# Side-chain swaps in a minibinder against a Flavobacteriaceae glycosyltransferase

A glutamate on a helix of the target, a glycosyltransferase family A protein from Flavobacteriaceae, meets aromatic, aliphatic and positively charged side chains of a 91-residue minibinder. All structures and binding outcomes described here come from computation, not laboratory measurement.

Target sequence: MPKVSIIVPCYNQAQYLDEALQSLFDQTHTNWECTIINDGSPDNTEEVARKWEAKDSRFAYVYKENSGVSSARNLGIKAAKGEFILTLDADDKYEATFLEKALVVLGNNPEMGIVSSWGRYFTAEKQLRVFQSTAKSVTDFLFHNGVNNGSSLFRKACWEQVGGYDENPENGYEDWEFYLRVCGLGWKVHIIEEVLFFYRQSNVSRSAGMNRKHNETKKYIYIKNKEIYCTYYEALIDQFLKTSDLEKEEINKFRNTIDYKLGAAILKPLRSVKWFFLNLFKK

Starting binder: MKIKKEDLENLTKEQLKKLLKAADDLANRGGDIEMYELLDTMYEIAGENPDFDAIGIAEYVRNINDSMRDIFLNDLMDILEELIEEIEEAE

Backbone model:
């Protein structure tokens, strides 16, 4: 049985950590180690993680000063003993058969570097919709995260070849950028067409709301990875031109919507005035 | 912004299905093109139905982060599916 090294970075999410770790404990594939990395958390993360460490020798607790999810993942992966790496955020969960099924894919397909699955959004109260990613290769990562989440099983060799996650705190799309670089080397992705991942939706995220750095982060990723985008230069040009056309169409439709509403507002009073004068002439 | 059933209940079945398809495409593929196609769909519906507030919804969707957009899309799609089912049951 191949060994999997599981990395669980945790910051200010101790209340969810038990469910995440339980989902790993319940995996049908049993040959794994899990490093729970406390990224300088202000809550009781250490207490929760130490209970799991005492419960099962496959869990290990590590503390580090806060410096972001990428540095926590890189710390854990650097120390990993397994041929395969699984990442799991502290507020998410895997279905019990994920490792078993994903390892079959990687074992039978040496060109595959990354395996993920369909996932389901959930809250404490209810299950939400399923997301059905379809990514296969680098072209599915040029302009967005083709996996649609940051958790996957991948070969440690993939992480080694790209030099790990980007730890720049200005990079808000570190998962997308990691997959882009791995696939840019020729590695393929497989999405298991089953719901084997559960993504927690938090009410706190709802209050935080505004994507003020989206274009700045995209520019950073494009410039950092210019060799990939030079290889796919026509696709880059097509993307920018298509986006420009869509923005122009939106502006035109916005103007037509305002013109329609203004026209209706003008015509309604004018029709009333016309009807009033027509009634006067009848007299 | 919390989308409500009242915001969508004046739409036709065809409009609801078009909006649901565009929302589903964005939810599954997540790119800027899919976002603009959803916005385009909302403006087309507003051109056919002046009571539909495409401008307010479009401004919200364009300016929220990925996490808030996922929450919005889950709410929107739940309402759209409910309304479509109600119309089909009445037929």
């Amino acid at each position: 049985m191949p060994k999997v090294s599981i990395i669980v970075p945790c910051y200010n999410q101790a209340q969810y950590l038990d469910e995440a770790l339980q989902s790993l404990f319940d995996q049908t594939h049993t040959n794994w180690e899990c490093t729970i990395i406390n990224d300088g958390s202000p809550d009781n993360t250490e207490e929760v993680a130490r209970k799991w460490e005492a419960k099962d020798s496959r869990f290990a607790y590590v503390y580090k000063e806060n410096s972001g999810v990428s540095s926590a993942r890189n710390l854990g992966i650097k120390a990993a003993k397994g041929e395969f790496i699984l990442t799991l955020d502290a507020d998410d969960k895997y279905e019990a058969t994920f490792l078993e099924k994903a390892l079959v894919v990687l074992g039978n397909n040496p060109e595959m570097g990354i395996v993920s699955s369909w996932g389901r959004y959930f809250t404490a109260e209810k299950q939400l919709r399923v997301f059905q990613s379809t990514a296969k290769s680098v072209t599915d990562f040029l302009f967005h995260n083709g996996v649609n989440n940051g958790s996957s099983l991948f070969r440690k060799a993939c992480w080694e070849q790209v030099g790990g996650y980007d730890e720049n705190p200005e990079n808000g799309y570190e998962d997308w950028e990691f997959y882009l670089r791995v696939c840019g080397l020729g590695w393929k992705v497989h999405i298991i067409e089953e719901v084997l991942f559960f993504y927690r939706q938090s009410n706190v995220s709802r209050s935080a709301g505004m994507n003020r750095k989206h274009n700045e982060t995209k520019k950073y990723i494009y410039i950092k990875n210019k060799e990939i985008y030079c290889t796919y230069y026509e696709a880059l040009i097509d993307q920018f031109l298509k986006t420009s056309d869509l923005e122009k169409e939106e502006i035109n439709k916005f103007r037509n919507t305002i013109d329609y509403k203004l026209g209706a507002a003008i015509l309604k009073p004018l029709r009333s005035v016309k009807w009033f004068f027509l009634n006067l002439f009848k007299k | 912004m919390k989308i409500k059933k009242e915001d969508l209940e004046n739409l036709t079945k065809e409009q609801l299905k078009k909006l649901l398809k565009a929302a589903d495409d964005l939810a599954n593929r997540g790119g800027d093109i899919e976002m603009y196609e959803l916005l385009d769909t909302m403006y087309e519906i507003a051109g056919e139905n002046p009571d539909f507030d495409a401008i307010g919804i479009a401004e919200y969707v364009r300016n929220i982060n990925d996490s808030m957009r996922d929450i919005f899309l889950n709410d929107l799609m739940d309402i759209l599916e409910e309304l479509i089912e109600e119309i089909e049951e009445a037929e």

That glutamate is target Glu250. Each variant alters the running best binder, initially the starting design.

## Tyrosine 36 to lysine

In terms of binding the target, swapping tyrosine 36 to lysine is predicted to make the binder far inferior to the running best. In binder helix 2, Tyr36 rests against target Thr243, Leu246, Glu247 and Glu250. The variant cannot be placed reliably, perhaps because a flexible, charged chain replaces a broad ring poorly.

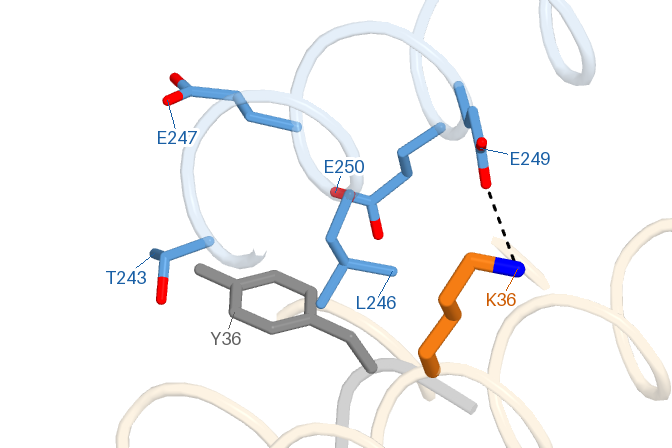
Tyrosine 36 (gray) to lysine (orange), with target Thr243, Leu246, Glu247 and Glu250 in blue. In every panel, a dashed line is a polar contact in that particular model; the discussion ignores those that don't recur across predictions.

## Arginine 62 to proline and asparagine 63 to threonine

Swapping arginine 62 to proline and asparagine 63 to threonine leaves a much weaker predicted binder. In binder helix 3, Arg62 forms a salt bridge with target Glu250, while Asn63 touches target Met210 and shares a backbone hydrogen bond with Asn211. No dependable pose emerges afterward. Proline removes the charge and may distort the helix, but neither swap is tested alone.

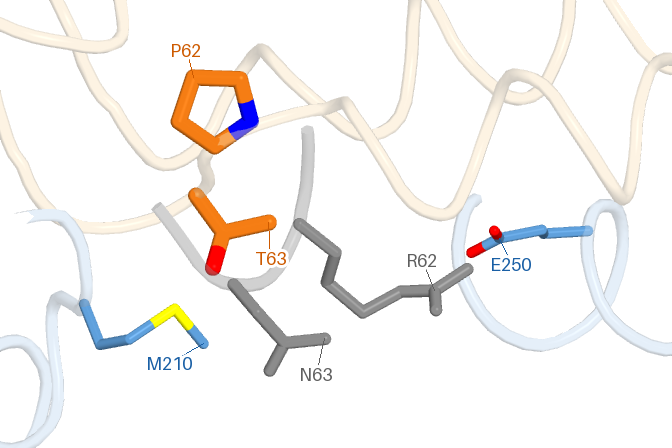
Arginine 62 to proline and asparagine 63 to threonine, overlaid on the earlier pose beside target Met210 and Glu250.

## Proline 50 to threonine and asparagine 65 to leucine

For proline 50 to threonine with asparagine 65 to leucine, the computed verdict is a severely impaired binder. Both sit in binder loops, Pro50 against target Tyr260 and Asn65 against target Gly209 and Asn211. The variant's placement is uncertain; altered loop shapes are one possible cause.

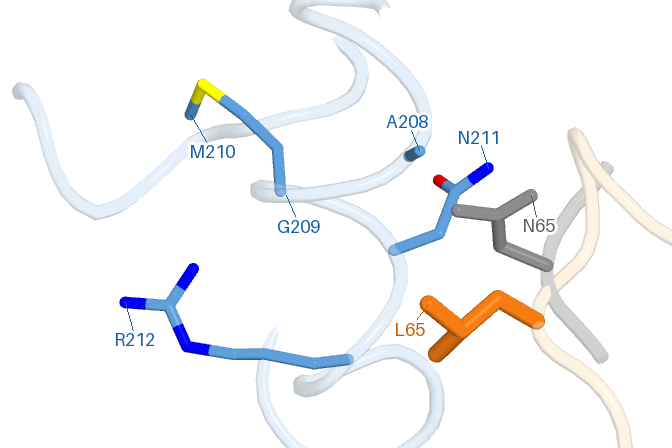
Asparagine 65 to leucine, near target Gly209, Met210 and Asn211.

## Alanine 27 to valine and isoleucine 71 to valine

Swapping alanine 27 to valine and isoleucine 71 to valine makes predicted binding inferior to that of the running best. Both original residues only graze the target. Val27, in binder helix 1, now meets target Tyr121, and Val71, in helix 4, meets target Gln201. However, binder Asn63 and Asn65 let go of target Asn211, which may outweigh the gains.

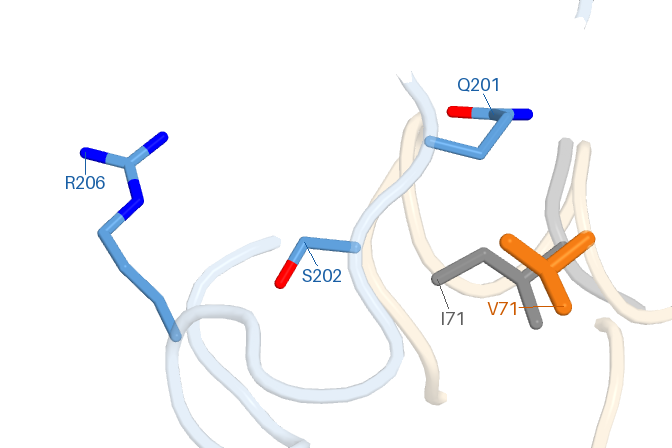
Isoleucine 71 to valine, with target Gln201, Ser202 and Arg206.

## Leucine 39 to methionine

Swapping leucine 39 to methionine leaves a weaker predicted binder. Either side chain reaches from binder helix 2 to target Glu250, so local contacts do not explain the decline. Elsewhere, binder Asn74 loses its hydrogen bond to target Arg129.

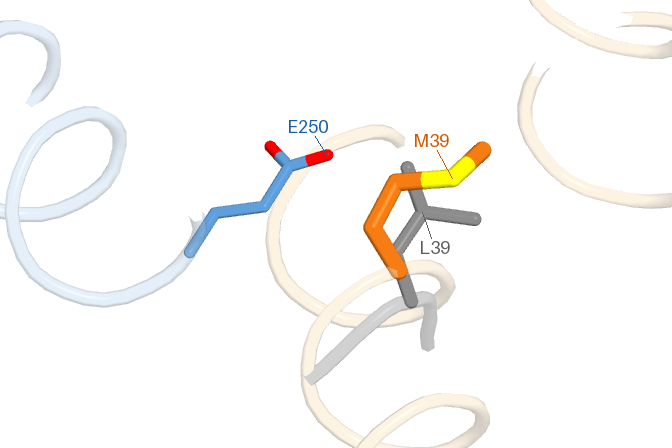
Leucine 39 to methionine, beside target Glu250.

## Aspartate 70 to asparagine

For aspartate 70 to asparagine, the computed verdict is a greatly improved binder, which becomes the running best. In binder helix 4, Asp70 hydrogen-bonds to target Tyr121. Asn70 still lies against that ring but bonds to target Gln201, plausibly because an amide can donate hydrogen bonds as well as accept them. The binder also shifts: its Ser67 engages target Gln201, while its Asn63 leaves target Met210 and Asn211.

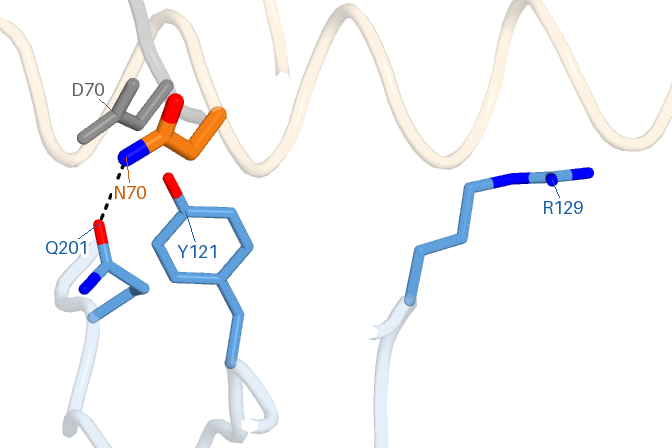
Aspartate 70 to asparagine, with target Tyr121, Arg129 and Gln201.

## Methionine 68 to glutamate

Swapping methionine 68 to glutamate puts predicted binding on par with the running best. From binder helix 4, both side chains lie along the target loop from Asn203 to Ser205. Glutamate adds hydrogen bonding to target Ser205, perhaps offset by the cost of partly burying a charge. Methionine stays.

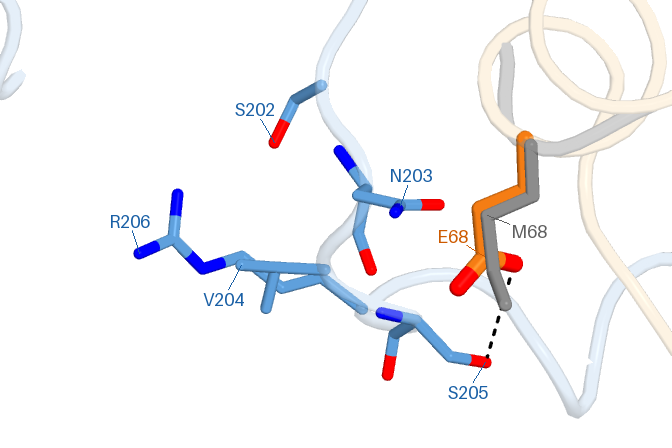
Methionine 68 to glutamate, along target Ser202 through Arg206.

## Aspartate 40 to isoleucine

Swapping aspartate 40 to isoleucine leaves a stronger predicted binder and is carried forward. In binder helix 2, Asp40 pairs with target Lys253 but sits near the like charge of Glu249. Ile40 instead nestles against target Leu246, Glu249, Glu250 and Lys253. Broader packing and less repulsion at this position probably repay the lost salt bridge, since even charged side chains offer nonpolar stems.

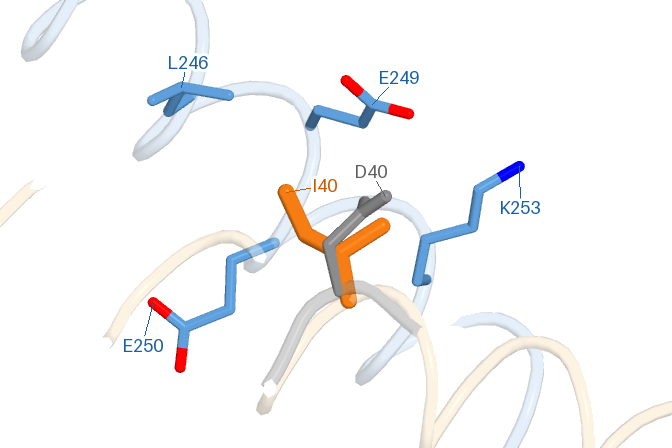
Aspartate 40 to isoleucine, among target Leu246, Glu249, Glu250 and Lys253.

## Isoleucine 33 to glutamine and glutamate 81 to tryptophan

For isoleucine 33 to glutamine with glutamate 81 to tryptophan, the computed verdict is an equivalent binder. Gln33, in binder helix 2, preserves contact with target Lys242 and Leu246 and adds hydrogen bonds to Gln239 and Thr243. Trp81, in helix 4, forfeits a salt bridge with target Arg129. The effects may cancel, and neither swap is kept.

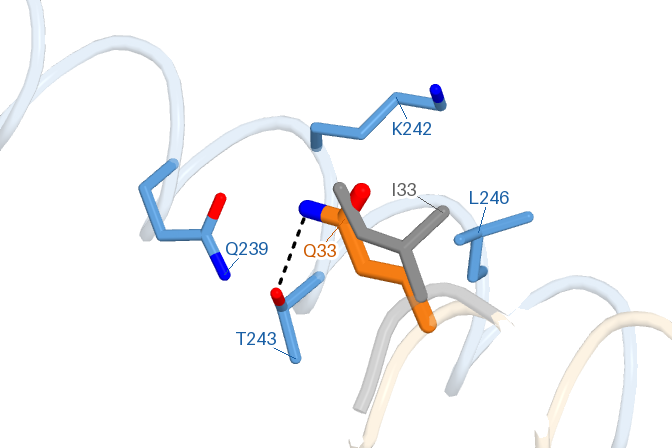
Isoleucine 33 to glutamine, with target Gln239, Lys242, Thr243 and Leu246.

## Alanine 27 to phenylalanine and leucine 39 to isoleucine

Swapping alanine 27 to phenylalanine and leucine 39 to isoleucine makes predicted binding superior to that of the running best, and both are kept. Where binder Ala27 hardly reaches the target, Phe27 lies against its Tyr121, Arg129 and Phe131. Binder Ile39, like leucine, touches target Glu250. Aromatic and arginine neighbors generally suit a ring, though the credit cannot be divided between the swaps.

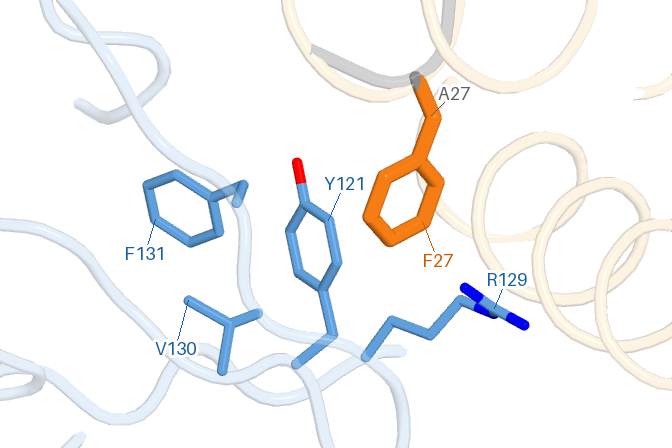
Alanine 27 to phenylalanine, with target Tyr121, Arg129 and Phe131.

## Isoleucine 71 to valine

Swapping isoleucine 71 to valine, now alone, leaves an equally good predicted binder. The shorter side chain largely withdraws from target Thr123, Gln201 and Ser202, suggesting that this packing contributes little. Val27 may therefore explain the earlier paired decline, although the surrounding design has since changed. Isoleucine stays.

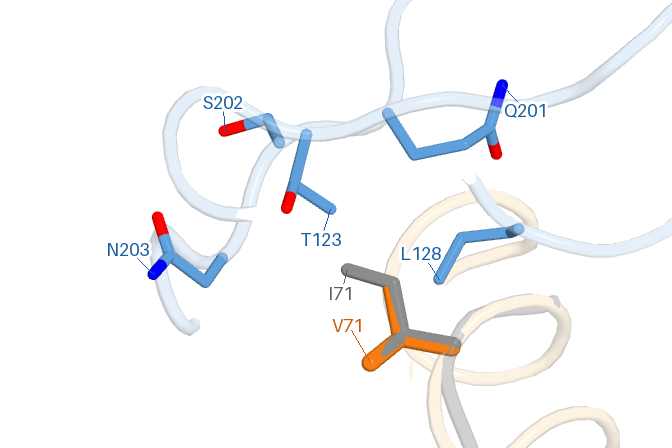
Isoleucine 71 to valine, near target Thr123, Leu128, Gln201 and Ser202.

## Phenylalanine 52 to glutamate

For phenylalanine 52 to glutamate, the computed verdict is a severely impaired binder. Phe52, in a binder loop, merely brushes target Lys261. Glu52 reaches target Phe254, but the binder moves, and its Pro50 loses a backbone hydrogen bond to target Lys261. The ring may support the binder's own shape.

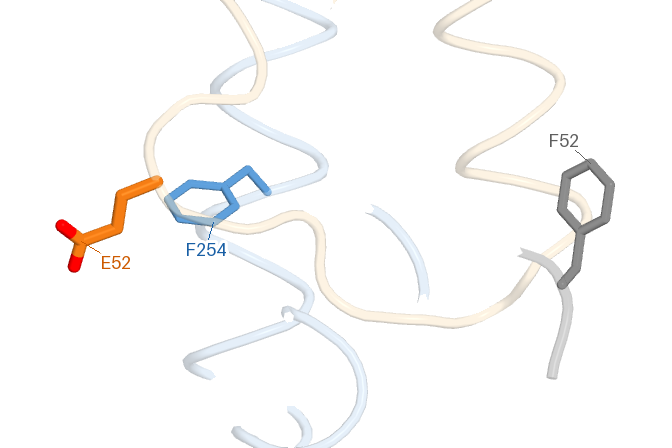
Phenylalanine 52 to glutamate beside target Phe254, with the old binder overlaid on the new pose.

## Isoleucine 40 to tyrosine and methionine 68 to histidine

Swapping isoleucine 40 to tyrosine and methionine 68 to histidine makes predicted binding inferior to that of the running best. Binder Tyr40 loses isoleucine's contact with target Leu246 and Glu250. Binder His68 hydrogen-bonds to the backbone of target Asn203 but leaves Val204. Either ring could be a poor fit.

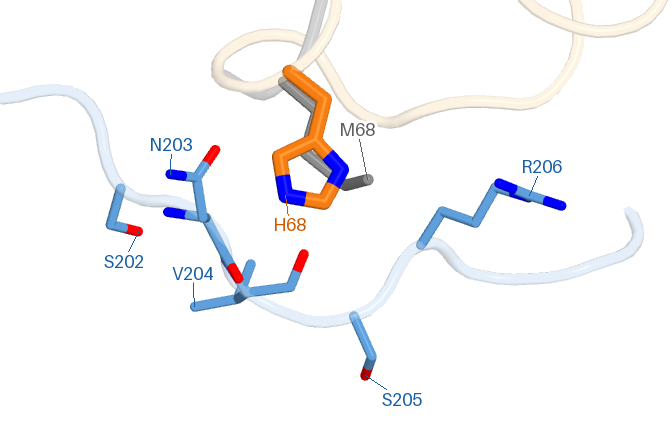
Methionine 68 to histidine, along target Ser202 through Arg206.

## Isoleucine 55 to valine

Swapping isoleucine 55 to valine leaves a binder predicted to be about as good. In binder helix 3, valine retains contact with target Phe254 but no longer reaches Ile258, apparently at little cost. The swap is not kept.

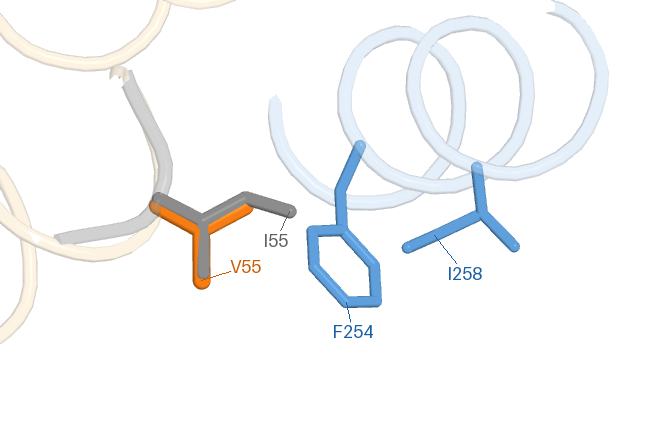
Isoleucine 55 to valine, with target Phe254 and Ile258.

## What the target favors

The overall best design combines alanine 27 to phenylalanine, leucine 39 to isoleucine, aspartate 40 to isoleucine and aspartate 70 to asparagine. Its interface is confidently modelled, and its predicted binding far exceeds that of the start.

Final binder: MKIKKEDLENLTKEQLKKLLKAADDLFNRGGDIEMYELIITMYEIAGENPDFDAIGIAEYVRNINDSMRNIFLNDLMDILEELIEEIEEAE

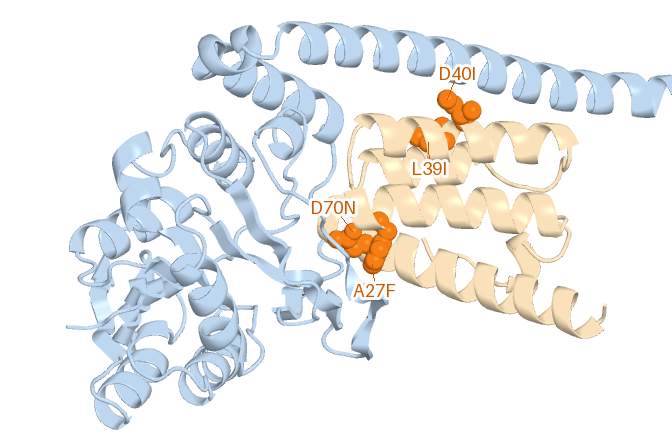
The final complex, with the target pale blue, the binder pale orange and the changed side chains as orange spheres.

Along the target helix bearing Glu250, the predictions favor aromatic Tyr36 and branched, nonpolar Ile40 on the binder, with Arg62 retained as a countercharge. Near target Tyr121 and Gln201, they strongly favor a neutral amide over an acid at binder position 70. They also favor a ring at binder position 27, against target Tyr121 and Phe131, though only tested together with Ile39.

Binder positions 55 and 71 tolerate valine, and 68 tolerates glutamate. The predictions discourage lysine at 36, methionine at 39, aspartate at 40 and glutamate at 52, as well as the paired swaps at 62 and 63, at 50 and 65, at 27 and 71, and at 40 and 68.